The target was a DUF4325 domain-containing protein from the bacterial candidate phyla, or possibly a single domain of that protein. Its site combined exposed aromatic residues in loops with positively charged residues in the adjoining loops and helices. All structures and binding outcomes described here came from computational prediction, and none was measured in an experiment.

The target sequence was: MENTVKIKKRYLFFRKEAKKILRDIFKIKNEQKNLKNIYLDFLQVAFISRSFSDELLNTINYLESQGVLVDIINLKPNLKKLINRVEKIKEKIQKETGLGVVDK

The starting design, a 74-residue minibinder, was: HITPAERLENKAVLADVHELISEFPGLTRKEKRALRRIRRKLRIIEHLSPSSKRFARLMDQVRKGLERVLESQQ

The two are predicted to dock like this:
Amino acid sequence: MENTVKIKKRYLFFRKEAKKILRDIFKIKNEQKNLKNIYLDFLQVAFISRSFSDELLNTINYLESQGVLVDIINLKPNLKKLINRVEKIKEKIQKETGLGVVDK
Amino acid sequence: HITPAERLENKAVLADVHELISEFPGLTRKEKRALRRIRRKLRIIEHLSPSSKRFARLMDQVRKGLERVLESQQ
Repeated sequence: MENTVKIKKRYLFFRKEAKKILRDIFKIKNEQKNLKNIYLDFLQVAFISRSFSDELLNTINYLESQGVLVDIINLKPNLKKLINRVEKIKEKIQKETGLGVVDK
Repeated sequence: HITPAERLENKAVLADVHELISEFPGLTRKEKRALRRIRRKLRIIEHLSPSSKRFARLMDQVRKGLERVLESQQ
């Protein structure tokens, strides 16, 4: 599958690891002018932290604001539940603080 | 030296790892010992700069320990 970033680490704990994924995506984007879709392949990933998940969601939102659709594939169901939980917590915090979503 | 932001992230990540290892079911004696060693390393890691070689080495040991427990539970 073209435009696929295979995540090679089994354990993703820190925000800097999500930021590296963003840098890897930008390298592909710079090489492919019409990049509209990226797949992140989590087949090898056994664990992710809430910190990594939060930054990954920030990364995905930023890329989508730039016209690049990011799909996560081969994510274990328990990790998908964790990412969904993080997303709901982020939405709740934004709602409770009265601050709008920081778009971009 | 570790910044306040790095310290906060370290604590959050380590809490997540503690939570993840607490959810392993039906632990054998060997698995309990492996998780105890992981917990001790996490306590040390909490106070280390994320950019240090000791942090990286201990985190690698934690990752390998987790892999052994996951394989044992297959």

The binder met the site with its first and third helices. These covered the target's aromatic Tyr11, Phe13, Phe14 and Phe47, while acidic side chains reached toward the target's Arg10, Arg15 and Arg50. Each design made one change to the parent sequence, meaning the best sequence so far, and was compared with it.

Changing leucine 20 to serine, in the binder's first helix, weakened the modelled interaction. The leucine had rested against the target's Phe47, whereas the serine variant could not be placed reliably. A small polar side chain probably left that ring without a hydrophobic partner.

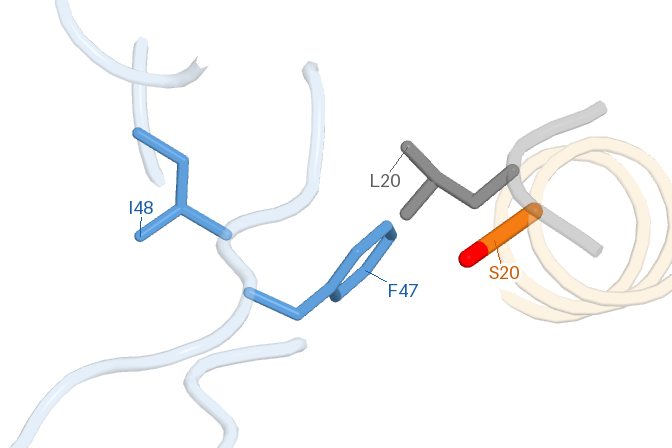
Leucine 20 to serine beside Phe47 and Ile48, with the old side chain in gray, the new one in orange and target residues in blue. Dashes in these pictures mark polar contacts in a single prediction; only those that persist from model to model count as bonds in the text.

Glutamate 31 to aspartate, in the second helix, left computed binding essentially unchanged. Neither residue made lasting contact with the target. Elsewhere, the salt bridge between the binder's Arg63 and the target's Glu17 disappeared at no evident cost, and the parent sequence was retained.

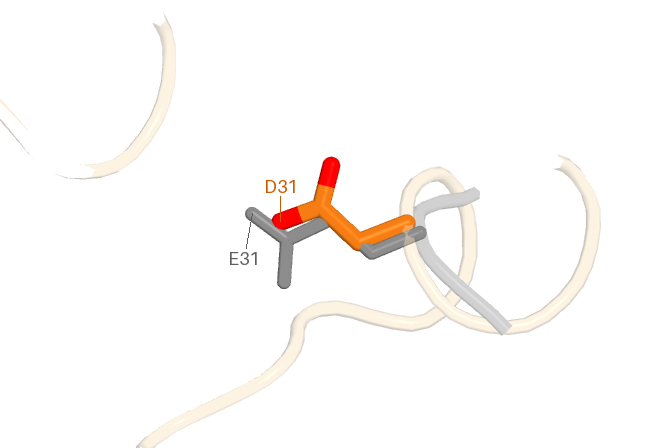
Glutamate 31 to aspartate, with no target residue near enough to be drawn.

With aspartate 16 changed to asparagine, the design underperformed in silico. This first-helix aspartate had lain against the target's Ser49 and Arg50, forming both a salt bridge with the arginine and a hydrogen bond to its backbone. The variant's position on the target was uncertain. Because asparagine is similar in size but neutral, the result suggested that the negative charge mattered.

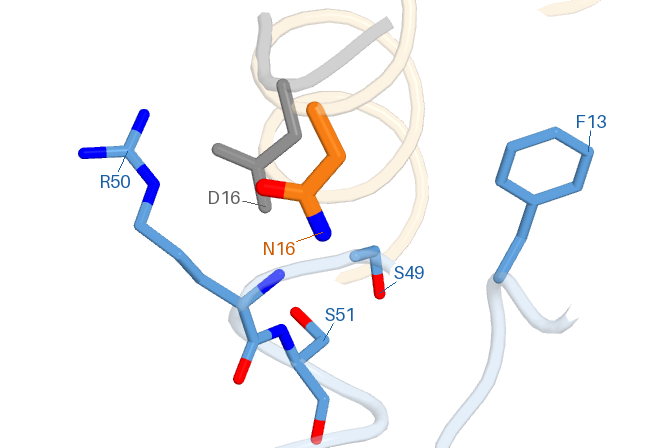
Aspartate 16 to asparagine, overlaid on the parent's pose, near the target's Phe13, Ser49, Arg50 and Ser51.

The predicted effect of arginine 63 to leucine, in the third helix, was negative. The arginine had packed against the target's Tyr11 and Phe13, shared a backbone hydrogen bond with Tyr11 and paired with Glu17. No dependable complex emerged with leucine, which is hydrophobic but lacks arginine's reach and the flat, charged tip that can lie against aromatic rings.

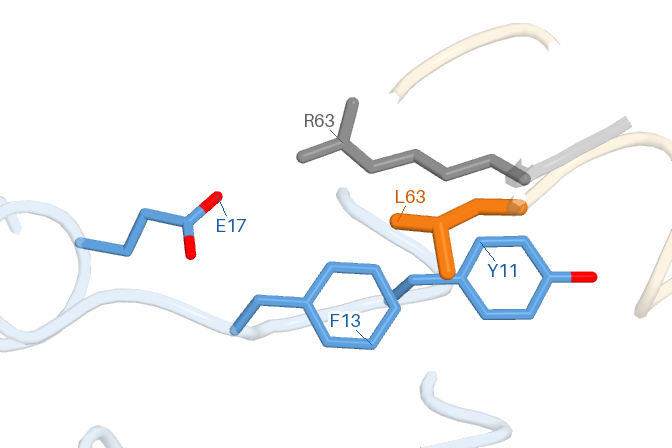
Arginine 63 to leucine, overlaid on the parent's pose, with the target's Tyr11, Phe13 and Glu17.

Arginine 63 to alanine also lowered computed binding. Its placement was likewise unresolved, and a methyl group could have covered little of either ring. Since the Glu17 salt bridge had been lost harmlessly in an earlier design, both results at this position more plausibly reflected arginine's fit against Tyr11 and Phe13.

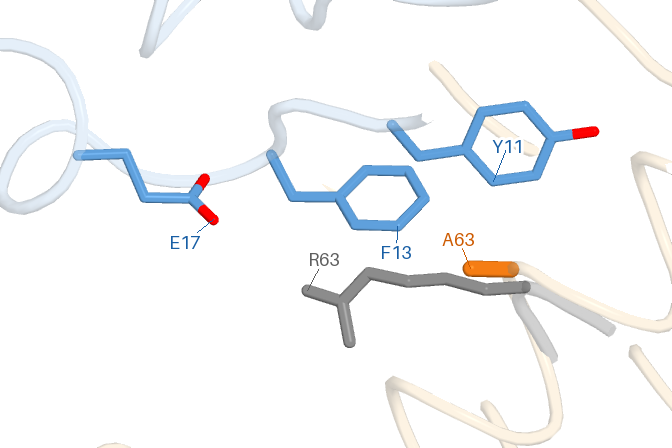
Arginine 63 to alanine, with the target's Tyr11, Phe13 and Glu17.

Asparagine 10 to leucine, in the first helix, was predicted to be harmful. The asparagine had only grazed the target's Phe14, and the variant had no well-defined binding mode. A leucine might have been expected to suit an aromatic neighbor, and the contacts did not explain the loss.

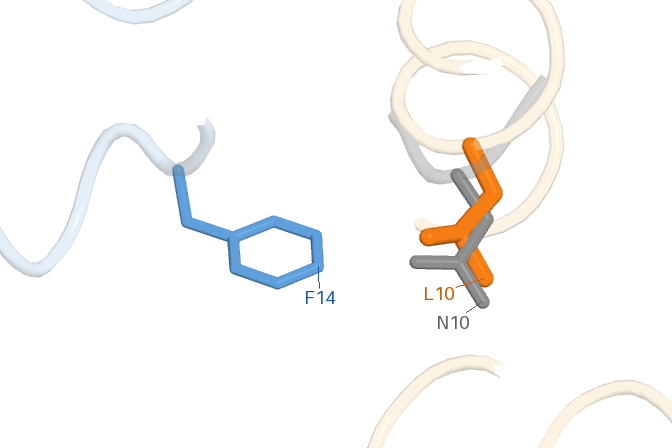
Asparagine 10 to leucine beside the target's Phe14.

Changing phenylalanine 24 to tyrosine had a neutral predicted effect, so the parent sequence stood. This loop residue had made only glancing contact with the target's Phe47, which may have left room for an added hydroxyl, although the variant's orientation was too uncertain to confirm that.

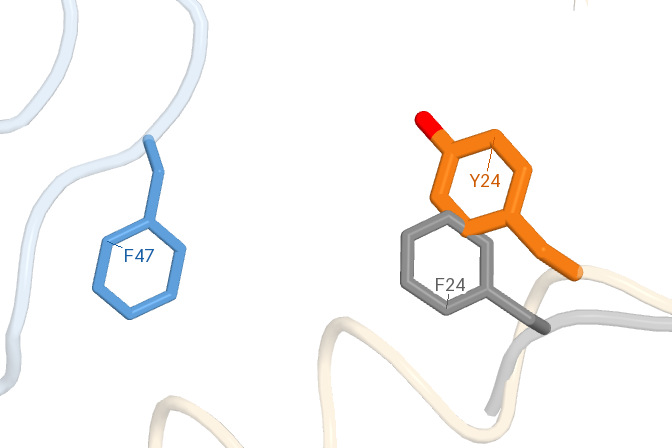
Phenylalanine 24 to tyrosine beside the target's Phe47.

The modelled interaction became weaker when valine 13 was changed to aspartate. From the first helix, the valine had nestled against the target's Phe13 and Phe14. The variant did not settle convincingly on the site, probably because burying a carboxylate against these rings would strip it of water without supplying an ionic partner.

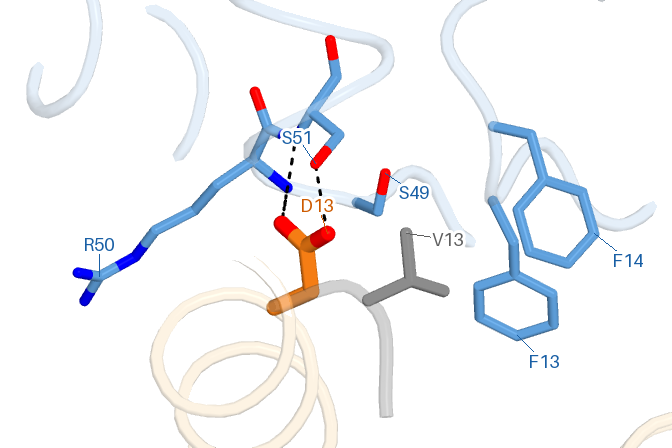
Valine 13 to aspartate among the target's Phe13, Phe14, Ser49, Arg50 and Ser51.

Aspartate 16 to tyrosine underperformed the parent sequence in silico. No trustworthy arrangement replaced the aspartate's contacts with the target's Ser49 and Arg50. The large ring may have crowded the site, but the simplest explanation covering both tyrosine and asparagine was that neither could form the salt bridge to Arg50.

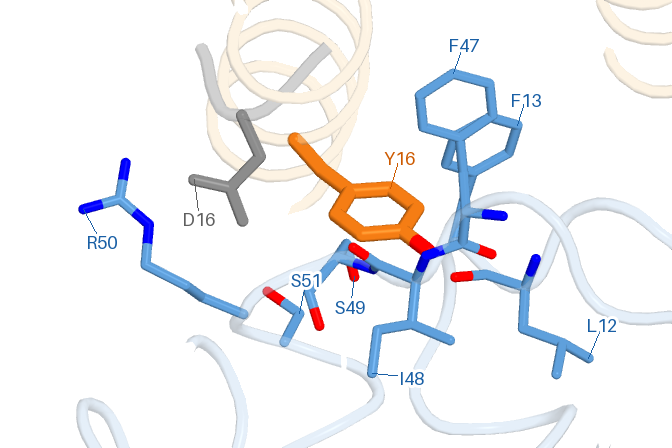
Aspartate 16 to tyrosine, overlaid on the parent's pose, near target residues including Phe13, Phe47, Ser49 and Arg50.

Glutamate 19 to aspartate, in the first helix, was predicted to be harmless but brought no gain, and it was not adopted. The glutamate had also formed a salt bridge with the target's Arg50. Aspartate kept the charge on a shorter side chain, but the modelled complex was too doubtful to show whether the pairing survived.

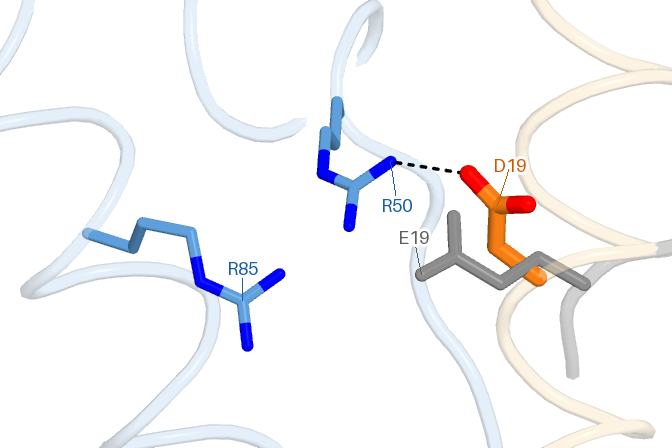
Glutamate 19 to aspartate, with the target's Arg50 and Arg85.

Computed binding went up with phenylalanine 55 to leucine, in the third helix, and this design became the parent sequence. Both side chains packed against the target's Phe14. The smaller leucine may have fitted more comfortably, though the contacts gave no clear reason for the gain. The binder's Glu19 meanwhile lost its salt bridge to Arg50, which suggested that this pairing was dispensable.

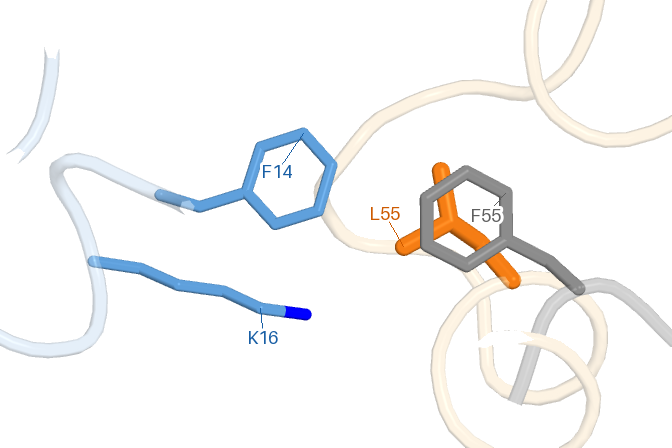
Phenylalanine 55 to leucine, with the target's Phe14 and Lys16.

Leucine 70 to tryptophan, toward the end of the third helix, had a negative predicted effect. In the new parent sequence, the leucine lay against the target's Tyr11. The tryptophan variant could not be positioned with any assurance, perhaps because the rigid indole was too bulky for the space beside that tyrosine.

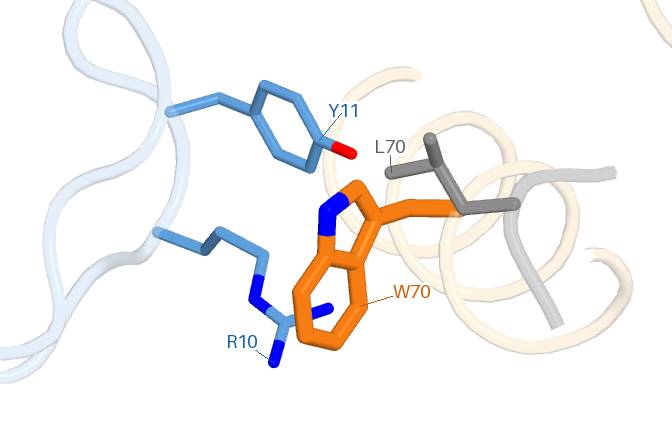
Leucine 70 to tryptophan, overlaid on the parent's pose, with the target's Arg10 and Tyr11.

Leucine 20 to tryptophan made the modelled interaction much stronger and was carried forward. The leucine had by then been touching both Tyr11 and Phe47 of the target, and the tryptophan kept these partners. Around it, the binder's Val17 gained contact with Phe47 and its Glu67 gained a hydrogen bond to Tyr11, while its Asp16 lost contact with Ser49 and its Arg63 lost the hydrogen bond to the Tyr11 backbone. The broad indole probably covered the aromatic surface more fully. Together with the serine result, this suggested that position 20 rewarded hydrophobic bulk.

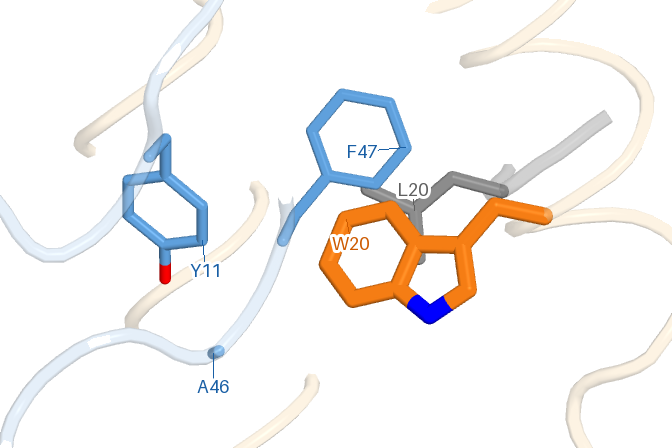
Leucine 20 to tryptophan, with the target's Tyr11, Ala46 and Phe47.

Computed binding fell sharply with leucine 66 to aspartate, in the third helix. The leucine had packed against the target's Tyr11. The aspartate still touched that residue and hydrogen-bonded to its backbone, but it sat close to the target's Glu17, which is also negative. The binder shifted: its Trp20 left Tyr11 for the target's Leu79 and Leu82, its Met59 lost Phe13, and its Arg63 lost Tyr11, although its Glu19 regained the salt bridge to Arg50. Charge repulsion and disrupted packing apparently outweighed the new contacts.

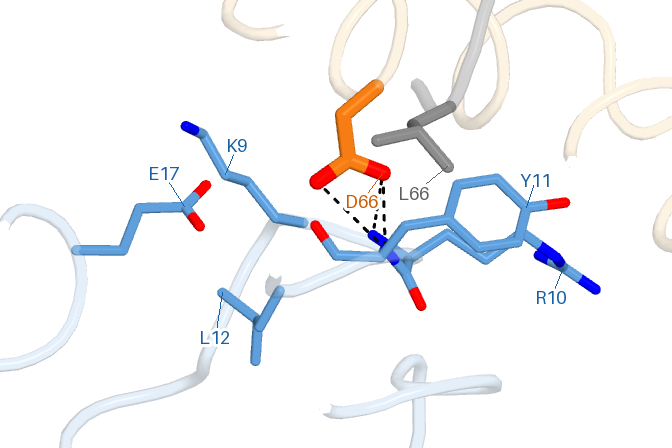
Leucine 66 to aspartate, with the old binder overlaid on the new pose, near target residues including Arg10, Tyr11 and Glu17.

Glutamate 9 to leucine, early in the first helix, was predicted to be very harmful. The glutamate had lain against the target's Phe14, Arg15 and Ser51 and accepted a hydrogen bond from the Arg15 backbone. The variant yielded no credible binding geometry. Leucine's side chain cannot accept hydrogen bonds, so the change probably removed a polar anchor at this end of the interface.

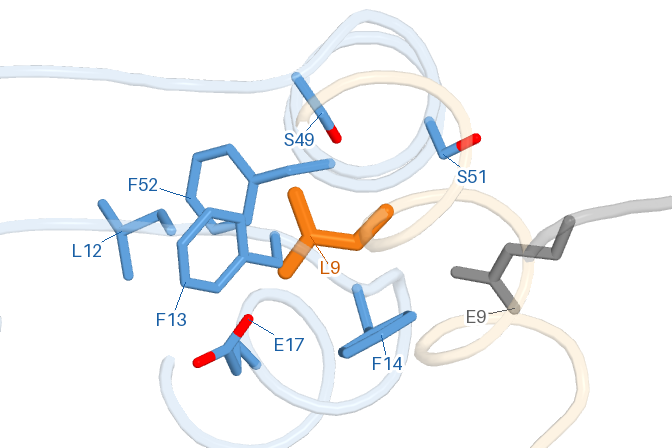
Glutamate 9 to leucine, overlaid on the parent's pose, near target residues including Phe13, Phe14, Glu17 and Ser51.

With glutamate 67 changed to aspartate, in the third helix, the design outperformed the parent sequence in silico, and the change was kept. Both residues formed a salt bridge with the target's Arg10 and hydrogen bonds with Tyr11, including one involving the backbone. The packing differed, as glutamate had leaned on Arg10 and aspartate lay against Tyr11. The shorter side chain may have held the same polar interactions with less flexibility to lose on binding.

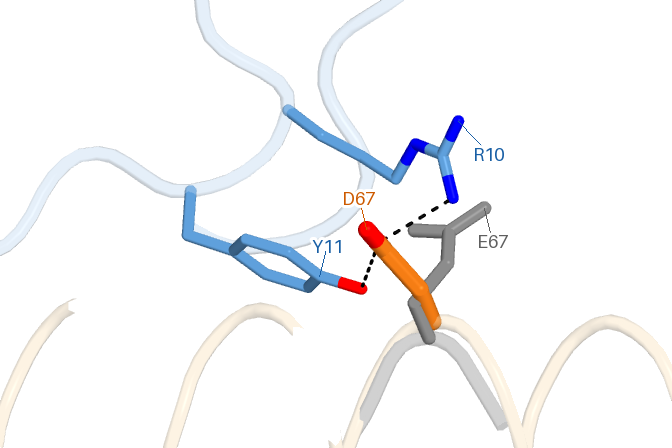
Glutamate 67 to aspartate, with the target's Arg10 and Tyr11.

That design was the best overall, combining phenylalanine 55 to leucine, leucine 20 to tryptophan and glutamate 67 to aspartate. It was predicted to bind far better than the starting design, and its interface was modelled with confidence.

Its sequence was: HITPAERLENKAVLADVHEWISEFPGLTRKEKRALRRIRRKLRIIEHLSPSSKRLARLMDQVRKGLDRVLESQQ

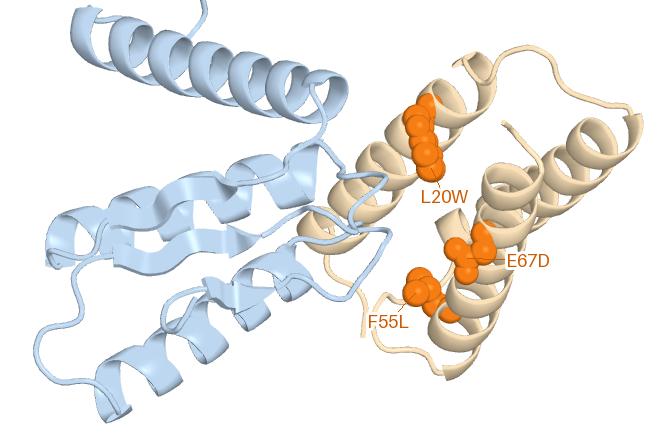
The final complex, with the target in pale blue, the binder in pale orange and the side chains that differ from the start as orange spheres.

Taken together, the predictions favored a binder that covered the target's aromatic residues with closely fitted, mostly hydrophobic side chains. The binder's Trp20 lay against Tyr11, Ala46 and Phe47, its Val13, Val17 and Met59 shared Phe13 and the neighboring rings, and its Leu66 and Leu70 met Tyr11. Position 63 preferred arginine, lying along Tyr11 and Phe13, to either leucine or alanine. Around this core, the predictions favored acidic anchors: Glu9 at the backbone of the target's Arg15, Asp16 at Arg50, and Asp67 at Arg10 and Tyr11.

The changes to avoid, on the same computed evidence, were removing the carboxylate at binder position 9 or 16, introducing one at 13 or 66, placing a small polar residue at 20, and putting leucine at 10. Conservative changes at 19, 24 and 31 made little difference. Added bulk was predicted to help only in the right place, since tryptophan was favored at position 20, whereas the smaller leucine was preferred at both 55 and 70.